The target was an alpha-L-iduronidase-like protein from Clupeocephala, a group of bony fishes, and the sequence used may represent a single domain. The site was a surface of beta strands and neighboring loops, mixing hydrophobic and polar side chains. The binder was a 122-residue nanobody.

Target sequence: MDLCQSHLMAQTLKAALPVPSVLLVHVCAQSKEVPDQVNGVRFITITKGQVLIIWKDHCIGTKCIKTYEVEFSKDETAFQRINQRETIFTYYTYSPESLEVSGYYRVRAVDYWGRNGEYSVTEKYSENW

Starting nanobody: QVQLVESGGGVVQAGGSLRLSCAASGSISNSILLAWYRQAPGNVRRLVAAIIGGQTLMNYEDSVRGRFTISRDNAENTVSLQMNSLKPEDTAIYYCNVVHYSWGDNETYESWGQGTQVTVSS

Co-folded model of the target and the binder:
């Protein structure tokens, strides 16, 4: 099993099974570095006011991820967290009541020790409706 | 990547029903998005119905709500659209769309079918 599969299995076990915390900590104990920078942020338009945000987390150098933090800004001056629940997969569906989804997005990984990777390159989404 | 083949389109009178089917060449069990879009002549492609995997949410365009039902069959790797009470304005090419994560190369792919024509006559 390569490093990418070990990382994904640890996240899947936490999300899918009531795995004991000791087991999850043991699987992640070999990670001593902060999470890598997330890359490849891109978008799939679902409909008006609803966008699917997708990114990549390169498994080589990837640590045990507790959550991704997804942030949005209309003008790049102030980013706000838009995912309120733990996001352990490399996608997020954004559906604000305001329907305002055009703007700038960035993503970072946060590990089980609360350490942050660098934010991804900021990517712009422009809705065409 | 999965290949998608739509079927079930055709000509039907207003008030009638059709069931569209989208057969995927691979598993759709862990798909991020399963959707039907349609494109009428002179218009852009627009969402009809979607199953959003991460939220287990079914999303419908307002004009089809209550008349159309999207469903999935993971055993047969099929996405379906049941269309009841069809109207002439439902005439369009219907496209199946799947967004899925590929574990083998750590990539997310978007796949589209080639479309199936639905024509609703008065």
């Amino acid at each position: 099993m390569d490093l990418c599969q070990s990382h994904l299995m640890a996240q899947t076990l936490k999300a899918a099974l009531p795995v004991p915390s000791v087991l999850l900590v043991h699987v992640c104990a070999q990670s001593k570095e902060v999470p890598d920078q997330v890359n490849g942020v891109r978008f799939i338009t679902i409909t008006k006011g609803q966008v699917l945000i997708i990114w990549k987390d390169h498994c080589i150098g990837t640590k045990c991820i507790k959550t991704y933090e997804v942030e949005f800004s209309k003008d790049e001056t102030a980013f706000q967290r838009i995912n309120q629940r733990e996001t352990i997969f490399t996608y997020y569906t954004y559906s604000p009541e305001s329907l305002e989804v055009s703007g700038y997005y960035r993503v970072r990984a946060v590990d089980y020790w609360g350490r942050n990777g660098e934010y991804s390159v900021t990517e712009k989404y422009s809705e065409n409706w | 990547q999965v290949q998608l083949v739509e079927s079930g389109g055709g000509v039907v009178q207003a008030g009638g029903s059709l069931r569209l089917s989208c057969a995927a060449s691979g598993s759709i069990s862990n798909s991020i998005l399963l959707a039907w879009y349609r494109q009428a002549p002179g218009n852009v492609r627009r969402l009809v119905a979607a199953i959003i995997g991460g939220q287990t949410l079914m999303n419908y365009e307002d004009s089809v709500r209550g008349r159309f039902t999207i469903s999935r069959d993971n055993a047969e790797n099929t996405v379906s659209l049941q269309m009841n009470s069809l109207k002439p304005e439902d005439t369009a090419i219907y496209y199946c769309n799947v967004v899925h994560y590929s574990w083998g190369d750590n990539e997310t792919y978007e796949s589209w079918g080639q479309g199936t024509q639905v024509t609703v006559s008065s």

Residues are numbered sequentially along each chain, without an antibody numbering scheme. All structures and outcomes here were computed, and none was tested by experiment.

In the starting model, the nanobody's framework met the target around I46 and T47, CDR1 lay against target I46, L52 and Y91, and CDR2 reached target Q50 and T93. CDR3 contacted target residues including R42, I44, I54 and K56. Each variant was compared with the current lead, initially this starting design.

## Variant 1: I52F

I52F, in CDR2, was strongly disfavored by the calculation. The isoleucine had packed against target T93, whereas the phenylalanine lay on target I46 and Q50. The pose shifted, and despite new contacts elsewhere, framework Y37 lost its hydrogen bond to the target I46 backbone and framework R46 left target W129. The ring was probably too bulky for the original arrangement.

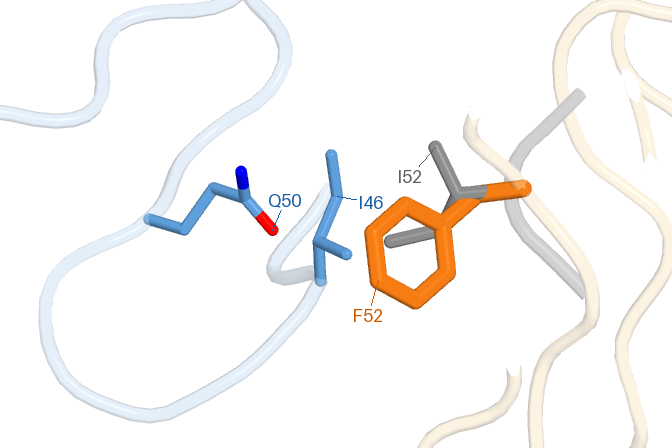
I52F near target I46 and Q50, with the old binder laid onto the new pose, the old side chain in gray, the new one in orange and target residues in blue. Only one of the repeated predictions is pictured each time, with dashes for its possible hydrogen bonds; a bond that most other predictions lack is treated as absent in the text.

## Variant 2: T108V

With T108V, in CDR3, predicted affinity was higher. Both residues packed on target I54 and made a backbone hydrogen bond to target R42, while binder V99 lost contact with target L52. Valine keeps threonine's branched shape but replaces its hydroxyl with a methyl, which plausibly suited the greasy neighbor better. This variant became the current lead.

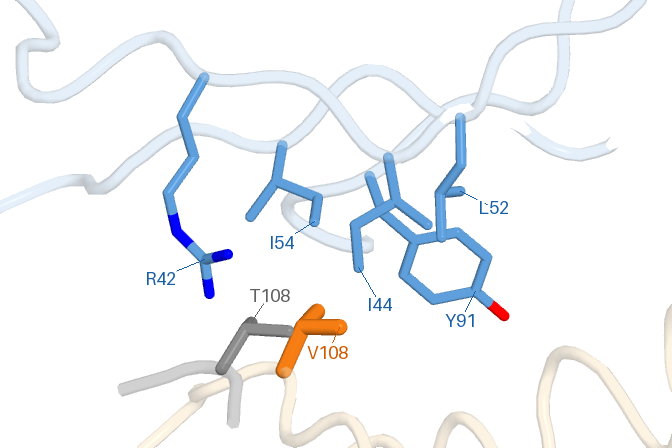
T108V among target R42, I44, L52, I54 and Y91.

## Variant 3: N106K

N106K left predicted affinity about the same. This CDR3 asparagine had rested on target I60, while the lysine only grazed target T90 and found no partner for its charge. The mutation was set aside.

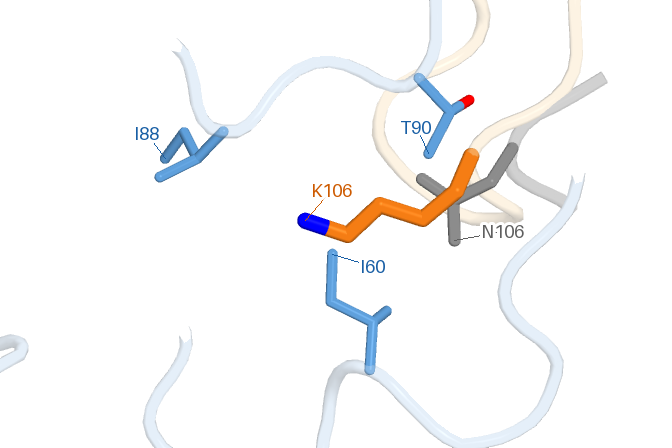
N106K with target I60, I88 and T90.

## Variant 4: Y101N

The modelled interface deteriorated with Y101N, in CDR3. The tyrosine had packed on target Y91, but the small asparagine scarcely reached target T90. The pose moved and binder W103 lost target F89. New hydrogen bonds to the backbone of target T45 and D57 apparently could not replace the aromatic packing, and the lead stood.

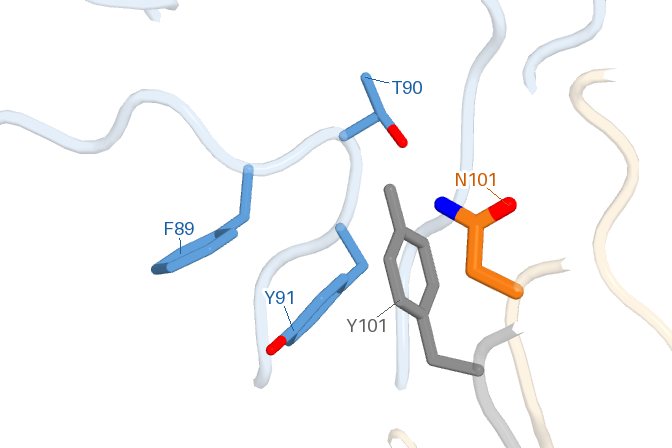
Y101N beside target F89, T90 and Y91.

## Variant 5: N59D/V99A/E107T/V108P

For N59D/V99A/E107T/V108P, predicted affinity was far lower. The model could not place this nanobody reliably. In the lead, N59 had hydrogen-bonded to target Q50, V99 had packed on target I44, and E107 had formed a salt bridge with target K56. Proline lacks an amide hydrogen and may have disrupted the backbone pairing of position 108 with target R42, but no single mutation could be blamed.

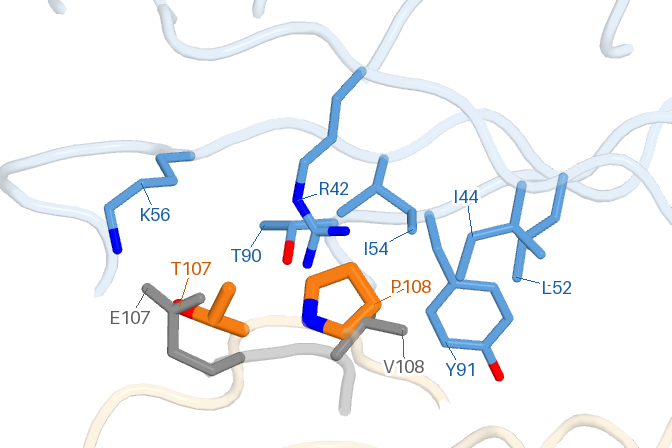
V108P and E107T, laid onto the earlier design's pose, near target R42, I54 and K56.

## Variant 6: G54D/G104W/N106K/Y109S

G54D/G104W/N106K/Y109S was favored by the calculation. In CDR3, W104 gained packing on target M1. K106 now formed a salt bridge with target D2, hydrogen-bonded to target Y68 and packed on target C4 and T90. Binder Y101 also gained a hydrogen bond to the target T90 backbone, while binder positions 54 and 109 had no lasting contact before or after.

Since N106K alone had been neutral, the gain seemed to require at least one of its companions. All four mutations were carried forward.

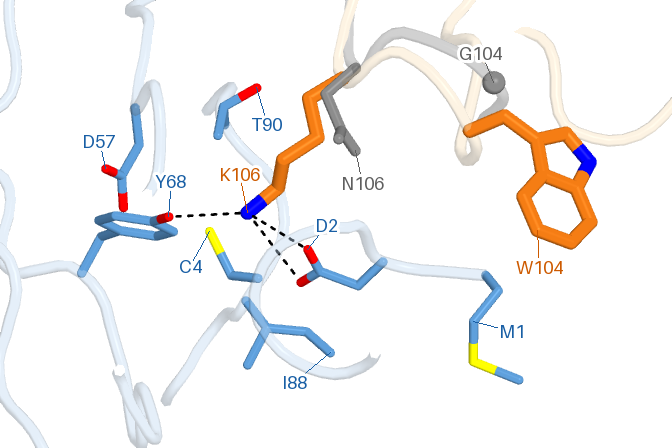
N106K and G104W with target M1, D2, C4, Y68 and T90.

## Variant 7: E110L

Predicted affinity was lower with E110L. Glutamate and leucine both packed on target I44 from this CDR3 position, but nearby binder V108 lost its backbone hydrogen bond to target R42. A more hydrophobic side chain may thus have cost the loop its alignment with the strand. E110 was kept.

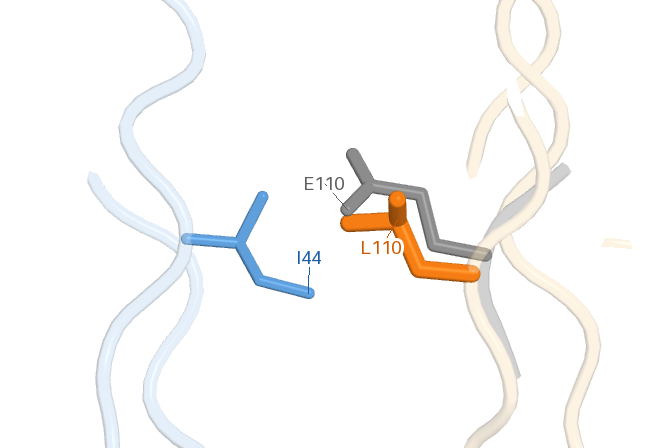
E110L next to target I44.

## Variant 8: W103Y

W103Y made little difference to the modelled interface. The CDR3 tryptophan had touched target M1, D2 and F89, and the tyrosine retained only F89, suggesting that the other contacts added little. The lead was unchanged.

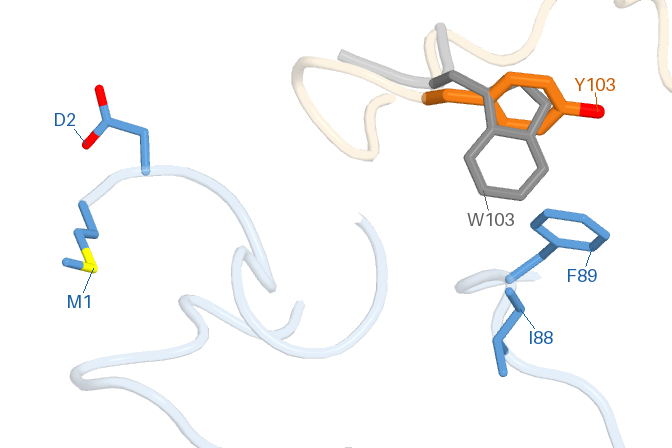
W103Y with target M1, D2, I88 and F89.

## Variant 9: I32P/I52L/Y101E/K106R

The calculation disfavored I32P/I52L/Y101E/K106R. P32 preserved the CDR1 packing on target L52 and Y91, and binder position 52 remained only lightly engaged. E101 kept a hydrogen bond to target T90 but lost the one to its backbone, along with the packing on target F89 and Y91. R106 lay on target L8, giving up lysine's links to target D2 and Y68. Either CDR3 mutation could have contributed to the decline.

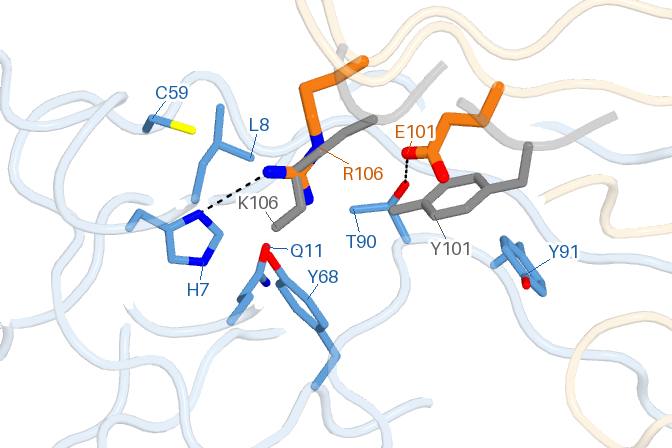
K106R and Y101E with target L8, Y68, T90 and Y91.

## Variant 10: G53T/Q55L/H100L/W103Y

With G53T/Q55L/H100L/W103Y, the modelled interface improved. L55 in CDR2 brushed target Q50 and S95, which the glutamine had not steadily reached. Y103 again kept only target F89, and binder positions 53 and 100 had no persistent contact in either form. These contacts did not explain the gain, and W103Y alone had been neutral. The combination became the current lead.

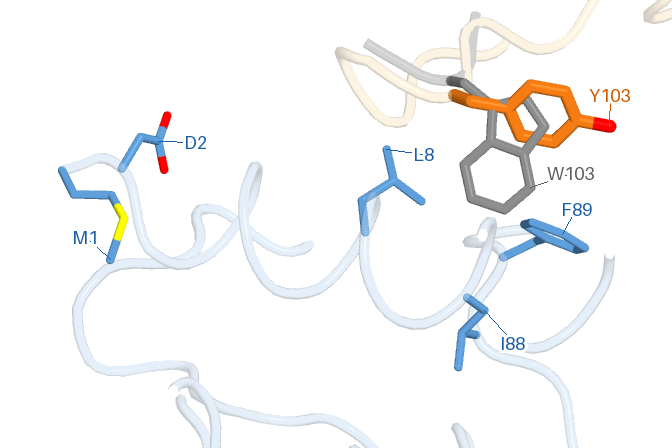
W103Y near target M1, D2, L8 and F89.

## Variant 11: I52V/Y101K/D105S/V108N

Predicted affinity fell sharply with I52V/Y101K/D105S/V108N. V52 still packed on target I46, and position 105 stayed out of contact. K101, however, lost tyrosine's hydrogen bonds and barely reached target Y91, while N108 traded target R42 and I54 for a hydrogen bond to target T90. The pose shifted, breaking framework contacts with target I46 and T47. A new salt bridge between binder E110 and target R42 did not rescue the variant.

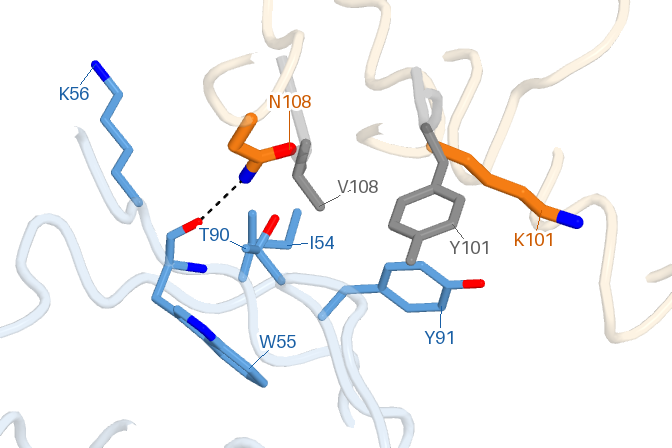
V108N and Y101K near target I54, T90 and Y91, with the old binder laid onto the new pose.

## Variant 12: I52K/L55Y/Y103F/V108A

I52K/L55Y/Y103F/V108A made the modelled interface deteriorate markedly. K52 exchanged packing on target I46 for a hydrogen bond to target Q50, and binder N59 lost its own bond to that residue. Y55 made no steady contact. F103 and A108 kept their predecessors' partners, although alanine offered target I54 less surface. A charge beside a hydrophobic patch and thinner packing were both possible causes.

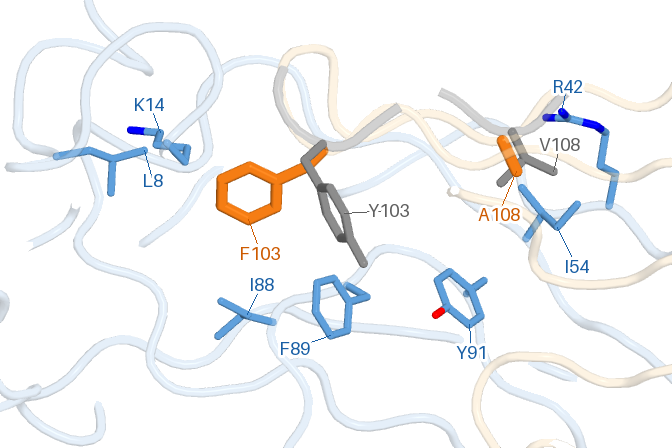
Y103F and V108A with target R42, I54, F89 and Y91.

## Variant 13: Y101L

Y101L gave lower predicted affinity. Leucine still packed on target F89 and Y91, but the hydrogen bonds to target T90 disappeared. Added CDR2 contacts with target Y91 and T93 did not compensate. Together with Y101N, this suggested that the position benefited from tyrosine's combination of a ring and hydrogen bonding, and Y101 stayed.

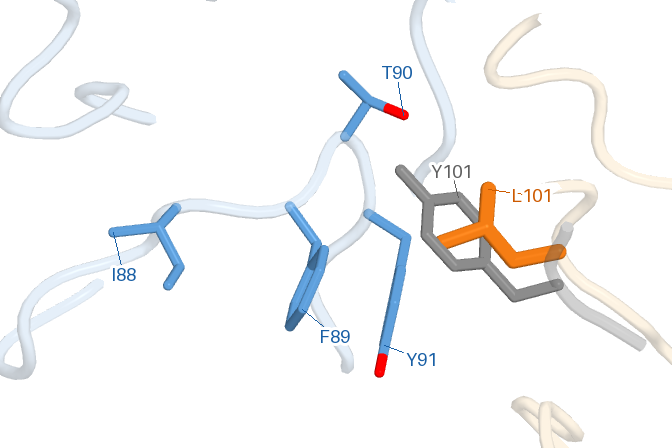
Y101L beside target I88, F89, T90 and Y91.

## Variant 14: S29G/S31A/T56N/W104R

The calculation was essentially indifferent to S29G/S31A/T56N/W104R. None of these positions, spread over all three CDRs, held a steady target contact before or after; even W104 no longer touched target M1 consistently in the lead. Binder L55 gained packing on target T93, but the mutations were not adopted.

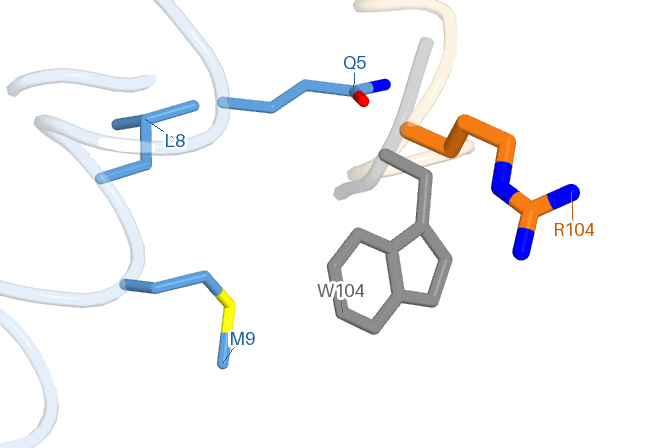
W104R with target Q5, L8 and M9.

## Variant 15: L33F/D54E/D105S/V108F

L33F/D54E/D105S/V108F was heavily disfavored by the calculation. In CDR1, position 33 moved from target I46 to I44. F108 spread across target I54, T90 and Y91 but lost the backbone bond to target R42. E54 kept the hydrogen bond that D54 made to target T93 in the lead, and position 105 remained free. The pose shifted and the framework lost its hold on target I46 and T47, perhaps because the added rings crowded the interface.

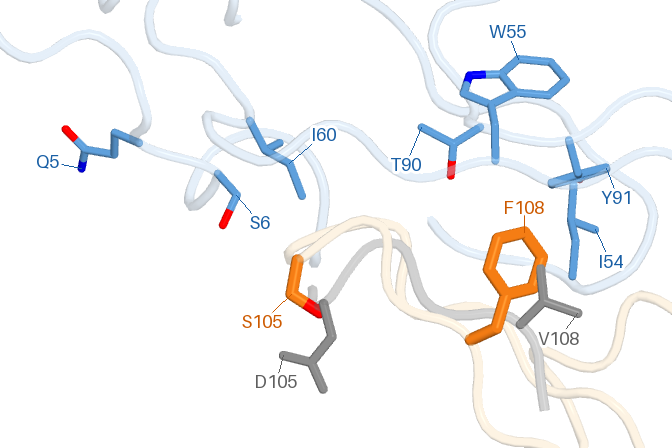
V108F and D105S with target I54, W55, T90 and Y91.

## The resulting design

Variant 10 was the best design overall, with a confidently modelled interface and much higher predicted affinity than the start. It carried G53T/G54D/Q55L/H100L/W103Y/G104W/N106K/T108V/Y109S.

Final nanobody: QVQLVESGGGVVQAGGSLRLSCAASGSISNSILLAWYRQAPGNVRRLVAAIITDLTLMNYEDSVRGRFTISRDNAENTVSLQMNSLKPEDTAIYYCNVVLYSYWDKEVSESWGQGTQVTVSS

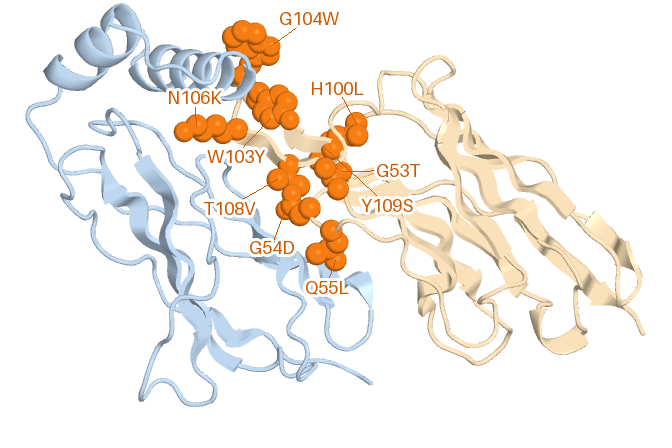
The whole final complex, with the target in pale blue, the binder in pale orange and side chains that differ from the start as orange spheres.

## What the predictions favored

The predictions favored aliphatic side chains against the target's hydrophobic strands: binder I32 on target L52 and Y91, L33 and I52 on target I46, V99 on target I44, and V108 on target I54. T108V was the only mutation that helped on its own, and every variant replacing I52 or V108 fared worse, though mostly alongside other mutations.

At the target's F89–Y91 stretch, tyrosine was preferred at binder position 101, where it both packed and hydrogen-bonded. Position 103 accepted tryptophan or tyrosine against target F89. Binder K106 ended up against target T90, without its earlier salt bridge.

Polar contacts appeared to align this packing: binder Y37 to the target I46 backbone, the V108 backbone to target R42, N59 to target Q50, and D54 to target T93. Glutamate was preferred over leucine at binder position 110, even beside target I44.

The calculations argued against a bulky ring at binder position 52, against replacing Y101, and, less directly, against large or polar residues at 108. New contacts did not pay off when they came with a shifted pose or the loss of hydrogen bonds to the target's strands.